Interviewer: What is the target?

Designer: Deoxyuridine 5'-triphosphate nucleotidohydrolase, the enzyme that breaks down dUTP and so helps keep uracil out of DNA. The site consists of short strands and nearby loops.

Interviewer: The target sequence is: METLKIQCIPDKMGRLAPVPQYATPGSCAMDLRAFLLEPMTLQPMERAAIPTGIAIQLPALHAGLVLARSGLATRQGLTLANGVGLIDTDYRGEILCSVVNLSSSPITVRDGDRIAQLMVVPVVQAEPMPCETLDPTERGAGGFGSTGRN

The starting design, a helical minibinder of 70 residues, is: GRFESAERDLRQAQRQYREMRRQGVDSFDAMSEFNQSWAQLIQKNKLEDPAELDRMSEQWEEFNNYEISQ

Predicted starting complex, target first:
Amino acid sequence: METLKIQCIPDKMGRLAPVPQYATPGSCAMDLRAFLLEPMTLQPMERAAIPTGIAIQLPALHAGLVLARSGLATRQGLTLANGVGLIDTDYRGEILCSVVNLSSSPITVRDGDRIAQLMVVPVVQAEPMPCETLDPTERGAGGFGSTGRN
Amino acid sequence: GRFESAERDLRQAQRQYREMRRQGVDSFDAMSEFNQSWAQLIQKNKLEDPAELDRMSEQWEEFNNYEISQ
Repeated sequence: METLKIQCIPDKMGRLAPVPQYATPGSCAMDLRAFLLEPMTLQPMERAAIPTGIAIQLPALHAGLVLARSGLATRQGLTLANGVGLIDTDYRGEILCSVVNLSSSPITVRDGDRIAQLMVVPVVQAEPMPCETLDPTERGAGGFGSTGRN
Repeated sequence: GRFESAERDLRQAQRQYREMRRQGVDSFDAMSEFNQSWAQLIQKNKLEDPAELDRMSEQWEEFNNYEISQ
């Protein structure tokens, strides 16, 4: 199991964010919580960067993916403005959740609210190699269902 | 008073950070300890005046920014 160092960054009042955890043994991601001195209300279509009060040190050749929570997006309309937040292996700054309110009503984010989730994934950095052709496959340049097998 | 006591605690935390770095402690780990010390000193000294709290947090932030640039 890989180790993820987590630094808690206090606010000006000296408070520390809780350390993220996997909720169950089967969880693929850890909850990220808002770390706010005061509630933040987003009007429809408004964007904001919500602090989490944490920074991480990823293992070599790993990335962090900041992902929307399905219930929050589906039921309330609060999602990530950037789709997926990518945390590069060498990023050491505070994790900020860039959110957008896609609903028709104001949404209030309060301190401690679960606003996103963090997944740690292994990555490969590939060297680009231009070429004139690609090896053929059964799919080829085909779309959905092109392989045809049941 | 409370502010002067907090300033002494902050200077002590700054000295401890620099000593950790001189001893070879990684910057991420050393800054983590410094930030824990900040949280503790704010709770311990119970600063209530907003202006004093802002001045203390500015000193803390300036130290972080300086040390990151090193």

How are variants judged?

Designer: Each round compares a variant with the reference, the best design so far. All structures and binding outcomes here are computed predictions, not laboratory measurements.

Interviewer: Round one puts phenylalanine in place of Trp60, in the binder's third helix. What does the tryptophan touch?

Designer: The starting design has no reliable placement on the target, so its contacts are unknown. The variant ranks about the same and is no more clearly placed. The reference stays.

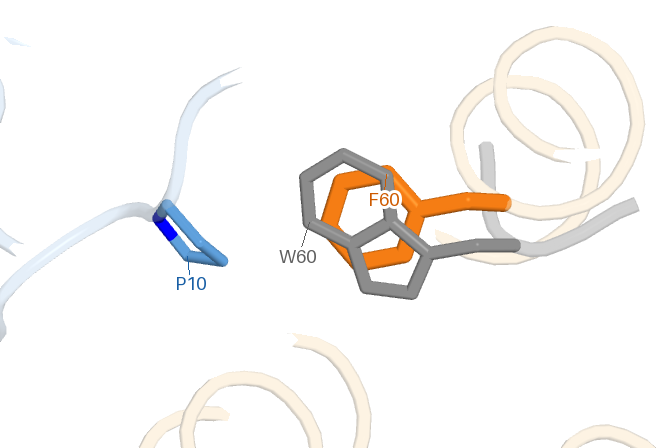
Phenylalanine in place of Trp60 near target Pro10, with the old side chain gray, the new one orange and the target blue. The close-ups each come from a single predicted structure, whose polar contacts are dashed; the text goes by what most predictions agree on, which may be fewer bonds.

Interviewer: What about valine in place of Asn35 and isoleucine in place of Gln36, in the second helix?

Designer: That ranks lower, still without dependable contacts. Both new side chains branch close to the backbone, which may suit a helix poorly.

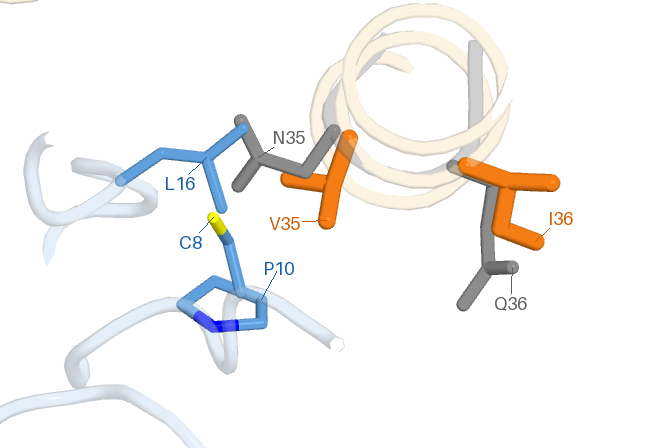
Valine in place of Asn35 and isoleucine in place of Gln36 near target Cys8, Pro10 and Leu16, with the old binder overlaid on the new pose.

Interviewer: And methionine in place of Phe28, in the same helix?

Designer: Trading the ring for a flexible chain gives a predicted loss. Neither pose is trustworthy enough to explain it.

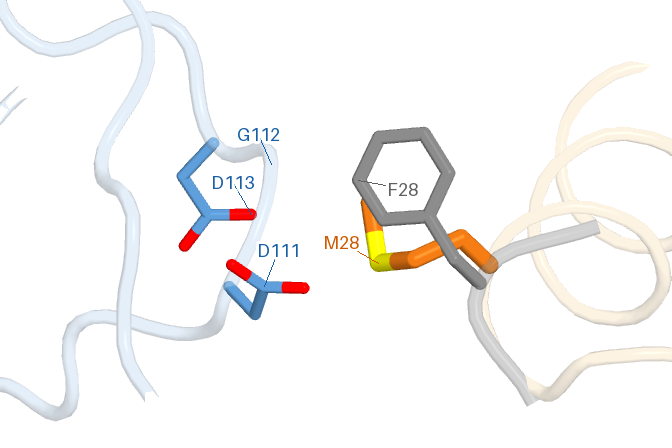
Methionine in place of Phe28 near target Asp111, Gly112 and Asp113, with the old binder overlaid on the new pose.

Interviewer: Histidine in place of Phe28, with leucine in place of Ile42 farther along that helix?

Designer: The pair is predicted to bind more weakly. Placement remains uncertain, and neither replacement can be singled out.

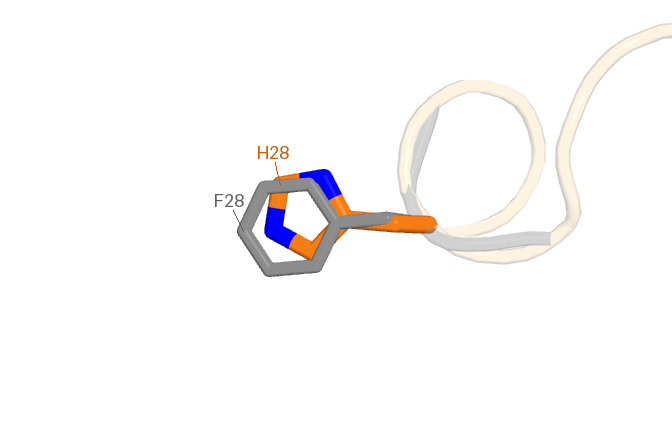
Histidine in place of Phe28, with the old binder overlaid on the new pose.

Interviewer: Round five has arginine in place of Asn64, in the third helix.

Designer: It brings a large predicted gain and becomes the reference. The binder now has a defined position, with Arg64 against target Ile9. Arginine's long chain plausibly reaches a surface that asparagine cannot.

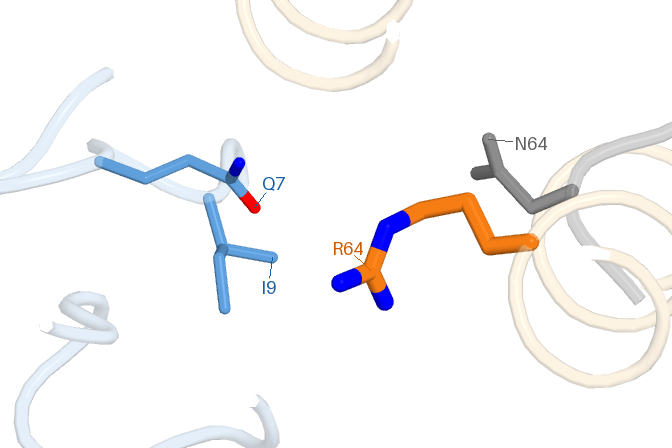
Arginine in place of Asn64, beside target Gln7 and Ile9.

Interviewer: Then proline in place of Arg64, the residue lying against target Ile9?

Designer: It ranks far lower, and the pose becomes uncertain again. Proline lacks arginine's reach and probably disrupts the helix too.

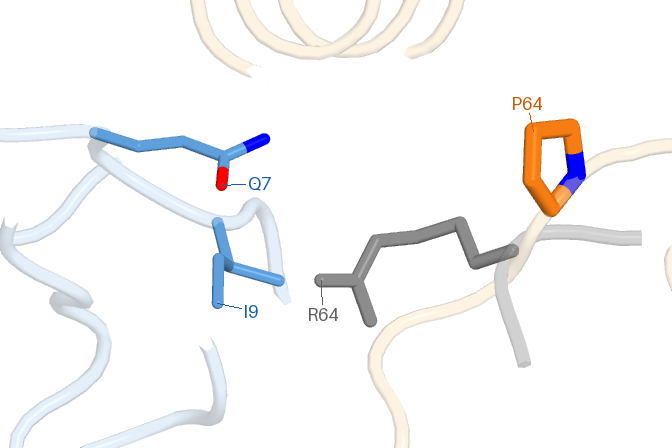
Proline in place of Arg64, beside target Gln7 and Ile9.

Interviewer: Next, leucine in place of Phe28 and serine in place of Ala39. What do those second-helix residues touch?

Designer: Phe28 nestles among target Lys5, Ile6, Gln7, Ala55, Ile56, Gln57 and Arg92, and its backbone hydrogen-bonds to Gln7. Ala39 meets target Pro10 and Gly14. The result is a large predicted loss, with no settled pose. Leucine may underfill the ring's space, or serine may be too polar for its spot.

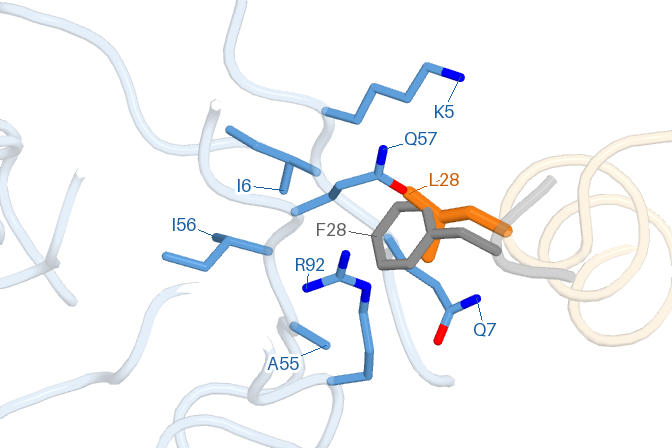
Leucine in place of Phe28, among target Lys5, Ile6, Gln7, Ala55, Ile56, Gln57 and Arg92.

Interviewer: What of tyrosine in place of Phe28, on that same patch, and lysine in place of Arg64, by target Ile9?

Designer: The variant is predicted to bind far more weakly and cannot be placed reliably. Both replacements are conservative, so at least one position seems particular about its side chain.

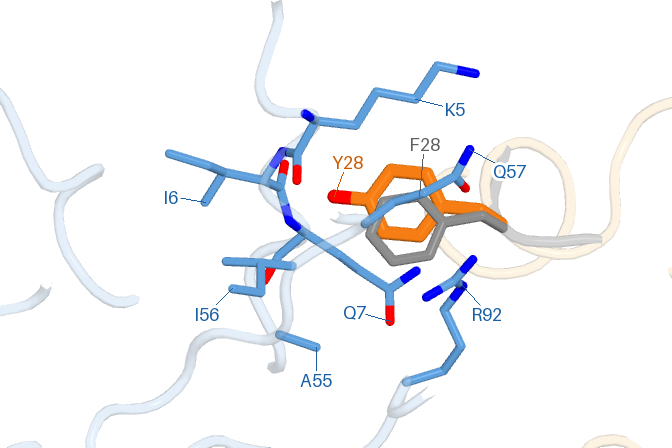
Tyrosine in place of Phe28, overlaid on the earlier pose among target residues including Lys5, Gln7, Ile56 and Arg92.

Interviewer: Round nine combines glutamate in place of Pro50 with phenylalanine in place of Trp60, both in the third helix.

Designer: Pro50 has no consistent contact, while Trp60 rests on target Pro10. The pair ranks higher, and both are carried forward. Glu50 forms a salt bridge with target Lys12, Phe60 covers target Ile9 and Pro10, and binder Gln43 gains a hydrogen bond to the backbone of target Gly14. Charge pairing or a better ring fit could be responsible. Phenylalanine alone is neutral in round one, but in a binder with no clear pose.

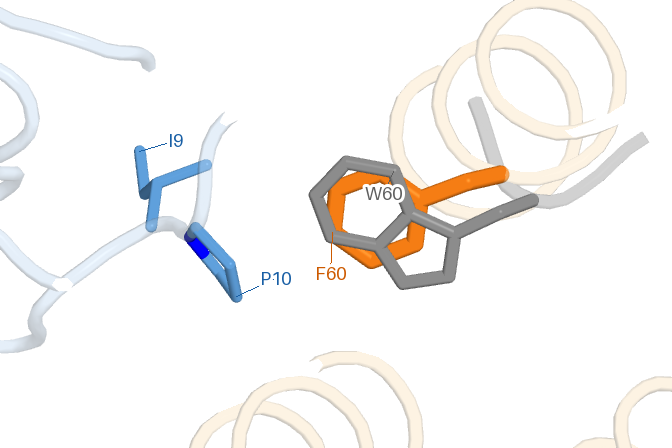
Phenylalanine in place of Trp60, beside target Ile9 and Pro10.

Interviewer: How about lysine in place of Gln43, the second-helix residue bonded to target Gly14?

Designer: Predicted binding is essentially unchanged, so the reference stays. Lysine leans on Gly14 without the hydrogen bond, and binder Ile42 loses its contact there. That bond appears to matter little.

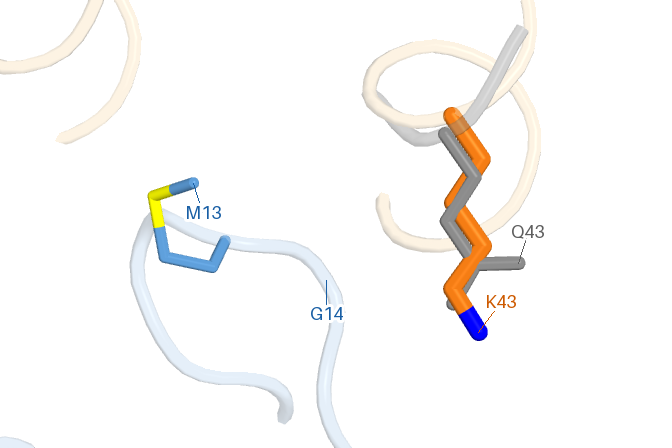
Lysine in place of Gln43, beside target Met13 and Gly14.

Interviewer: Tyrosine in place of Asp26, with glycine in place of Asp29?

Designer: Asp26, in a binder loop, only grazes target Lys5 and Gln57, while Asp29, in the second helix, makes a salt bridge with Lys5. The variant ranks far lower and loses its defined position. Removing negative charge near the lysine is a likely cause, though glycine may also loosen the helix.

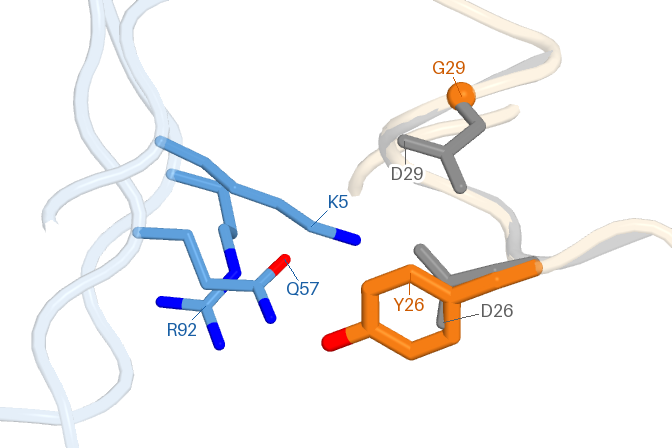
Tyrosine in place of Asp26 and glycine in place of Asp29, overlaid on the earlier pose near target Lys5, Gln57 and Arg92.

Interviewer: And glutamine in place of Asp29, with aspartate in place of Leu53?

Designer: Asp29 has that bridge, and Leu53, in the third helix, lies against target Met13. The predicted loss is large, and the pose is unreliable. Either neutralizing the acid or putting a charge against the oily methionine could account for it.

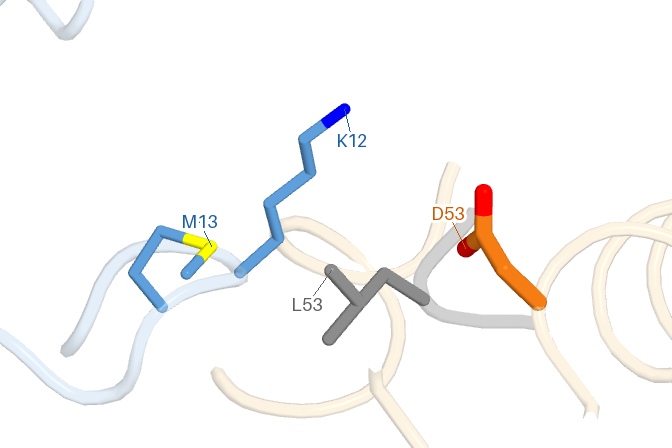
Aspartate in place of Leu53, overlaid on the earlier pose near target Lys12 and Met13.

Interviewer: Round thirteen puts tryptophan in place of Gln43, the partner of target Gly14.

Designer: It is predicted to bind more weakly. Tryptophan still hydrogen-bonds to that glycine's backbone, so the contacts don't explain the drop.

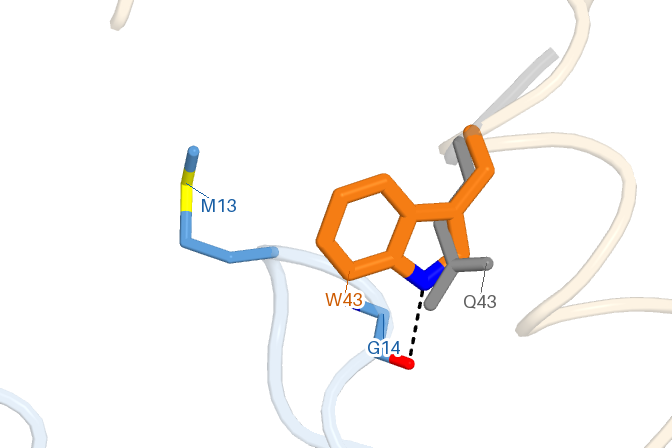
Tryptophan in place of Gln43, beside target Met13 and Gly14.

Interviewer: What happens with only asparagine in place of Asp29, opposite target Lys5?

Designer: A large predicted loss. Asparagine merely brushes the lysine, and binder Gln43 loses its bond to target Gly14. Since asparagine has nearly aspartate's shape, the negative charge is probably what counts.

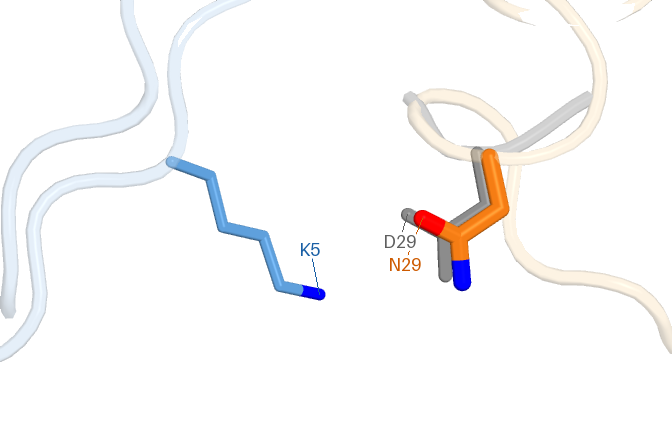
Asparagine in place of Asp29, beside target Lys5.

Interviewer: Now arginine in place of Ser32 and alanine in place of Asn35.

Designer: Both second-helix residues hydrogen-bond to target Gln7. Asn35 also bonds to the backbone of target Cys8 and touches Pro10. The variant ranks far lower, with no dependable placement. Alanine's side chain cannot make those bonds, and arginine may be too long for serine's spot.

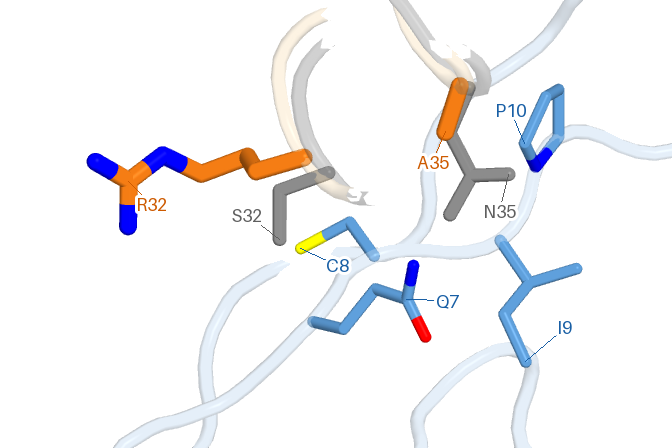
Alanine in place of Asn35 and arginine in place of Ser32, beside target Gln7, Cys8, Ile9 and Pro10.

Interviewer: Tyrosine in place of Leu53, which meets target Met13?

Designer: That is predicted to bind far more weakly, and its position is unresolved. The rigid, hydroxyl-tipped ring may not fit where a compact hydrophobic side chain does.

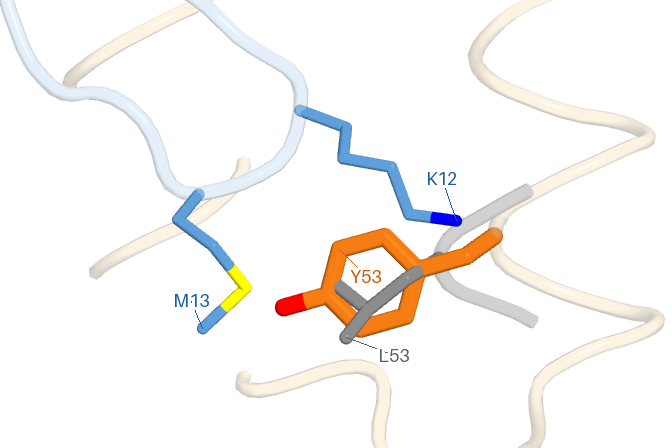
Tyrosine in place of Leu53, beside target Lys12 and Met13.

Interviewer: Round seventeen has tyrosine in place of Trp38 and glutamate in place of Gln43, both in the second helix.

Designer: Trp38 sits on target Pro10 and hydrogen-bonds to the backbone of target Asp11, while Gln43 bonds to target Gly14. This variant is predicted to bind more tightly and becomes the reference. Tyr38 keeps only the proline contact, and Glu43 has no lasting partner. Elsewhere, binder Asp26 gains a salt bridge with target Lys5, and binder Leu53 reaches target Lys12. A small shift in seating may outweigh the lost bonds, but neither replacement can take the credit alone.

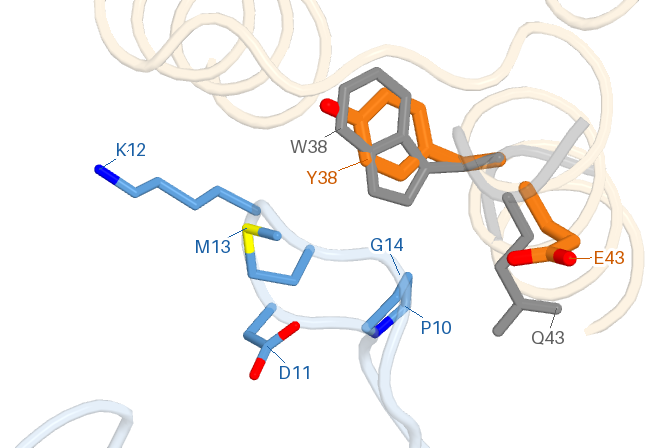
Tyrosine in place of Trp38 and glutamate in place of Gln43, along target Pro10 through Gly14.

Interviewer: What about tryptophan in place of Asp54?

Designer: Asp54, in the third helix, forms a salt bridge with target Lys12. Replacing it gives a large predicted loss. Tryptophan touches the lysine but cannot pair with its charge. Binder Ser32, Ile42 and Leu53 also lose contacts with target Gln7, Met13 and Lys12 respectively, suggesting that its bulk unseats the binder.

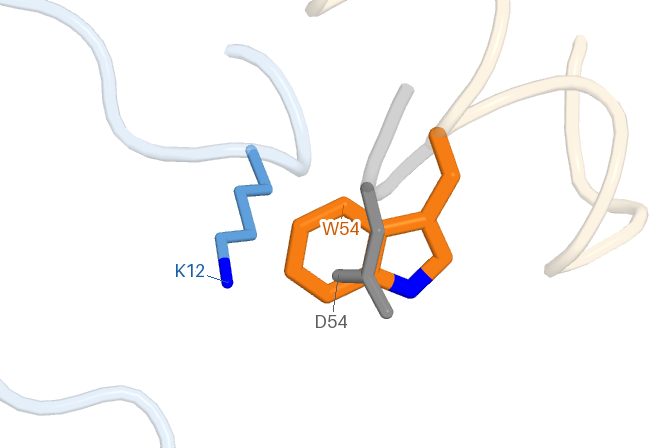
Tryptophan in place of Asp54, beside target Lys12.

Interviewer: And tyrosine in place of Met31, with tryptophan in place of Ser57?

Designer: Met31, in the second helix, rests on target Gln7, and Ser57, in the third, on target Lys12. The pair ranks far lower. Tyr31 hardly reaches Gln7, while Trp57 spreads over target Pro10, Asp11 and Lys12, and binder Tyr38 gains packing and a backbone hydrogen bond at that lysine. But binder Asp26, Ser32 and Ile42 lose their links to target Lys5, Gln7 and Met13. The added loop contact seems to cost fit elsewhere.

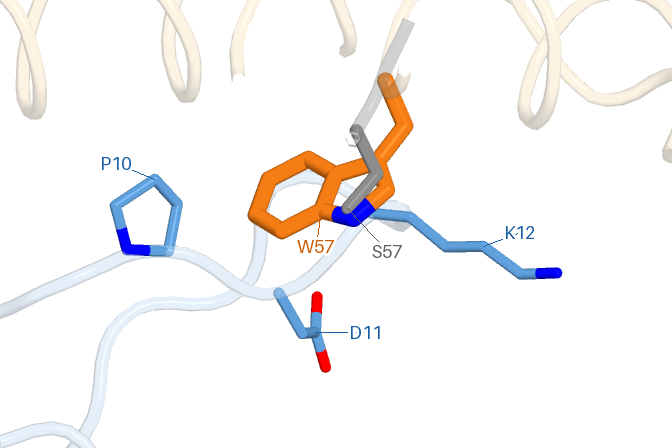
Tryptophan in place of Ser57, beside target Pro10, Asp11 and Lys12.

Interviewer: Which design is best overall?

Designer: The one from round seventeen, which carries Tyr38, Glu43, Glu50, Phe60 and Arg64. It ranks far higher than the start, and its interface is predicted with confidence.

Its sequence is: GRFESAERDLRQAQRQYREMRRQGVDSFDAMSEFNQSYAQLIEKNKLEDEAELDRMSEQFEEFRNYEISQ

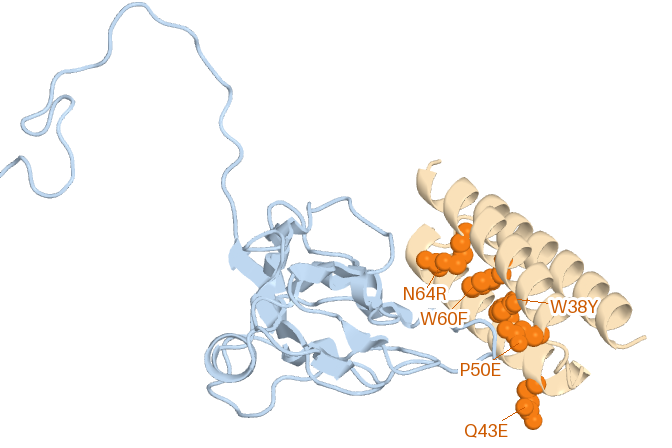
The final complex, with the target pale blue, the binder pale orange and the side chains that differ from the start as orange spheres.

Interviewer: So what does this target want from a binder?

Designer: The predictions favor two helices laid across its strands and loop, with acids facing its lysines. Binder Asp26 and Asp29 pair with target Lys5, and binder Glu50 and Asp54 with target Lys12. Single replacements give the clearest support for Asp29 and Asp54, and also for Arg64, which in the final design lies against target Ile9 and hydrogen-bonds to target Gln7.

They also favor keeping binder Phe28 on the strands and the small polar Ser32 and Asn35 beside target Gln7, though that evidence comes mostly from paired replacements. Along the target's loop, the aromatic binder residues Tyr38 and Phe60 cover Pro10, and the aliphatic Ile42 and Leu53 meet Met13. A hydrogen bond from binder position 43 appears dispensable.

They disfavor neutralizing Asp29, putting proline at 64, and adding bulky rings at binder positions 43, 53 or 54, or at 31 and 57 together. A larger side chain can touch more of this target while the design is predicted to bind more weakly.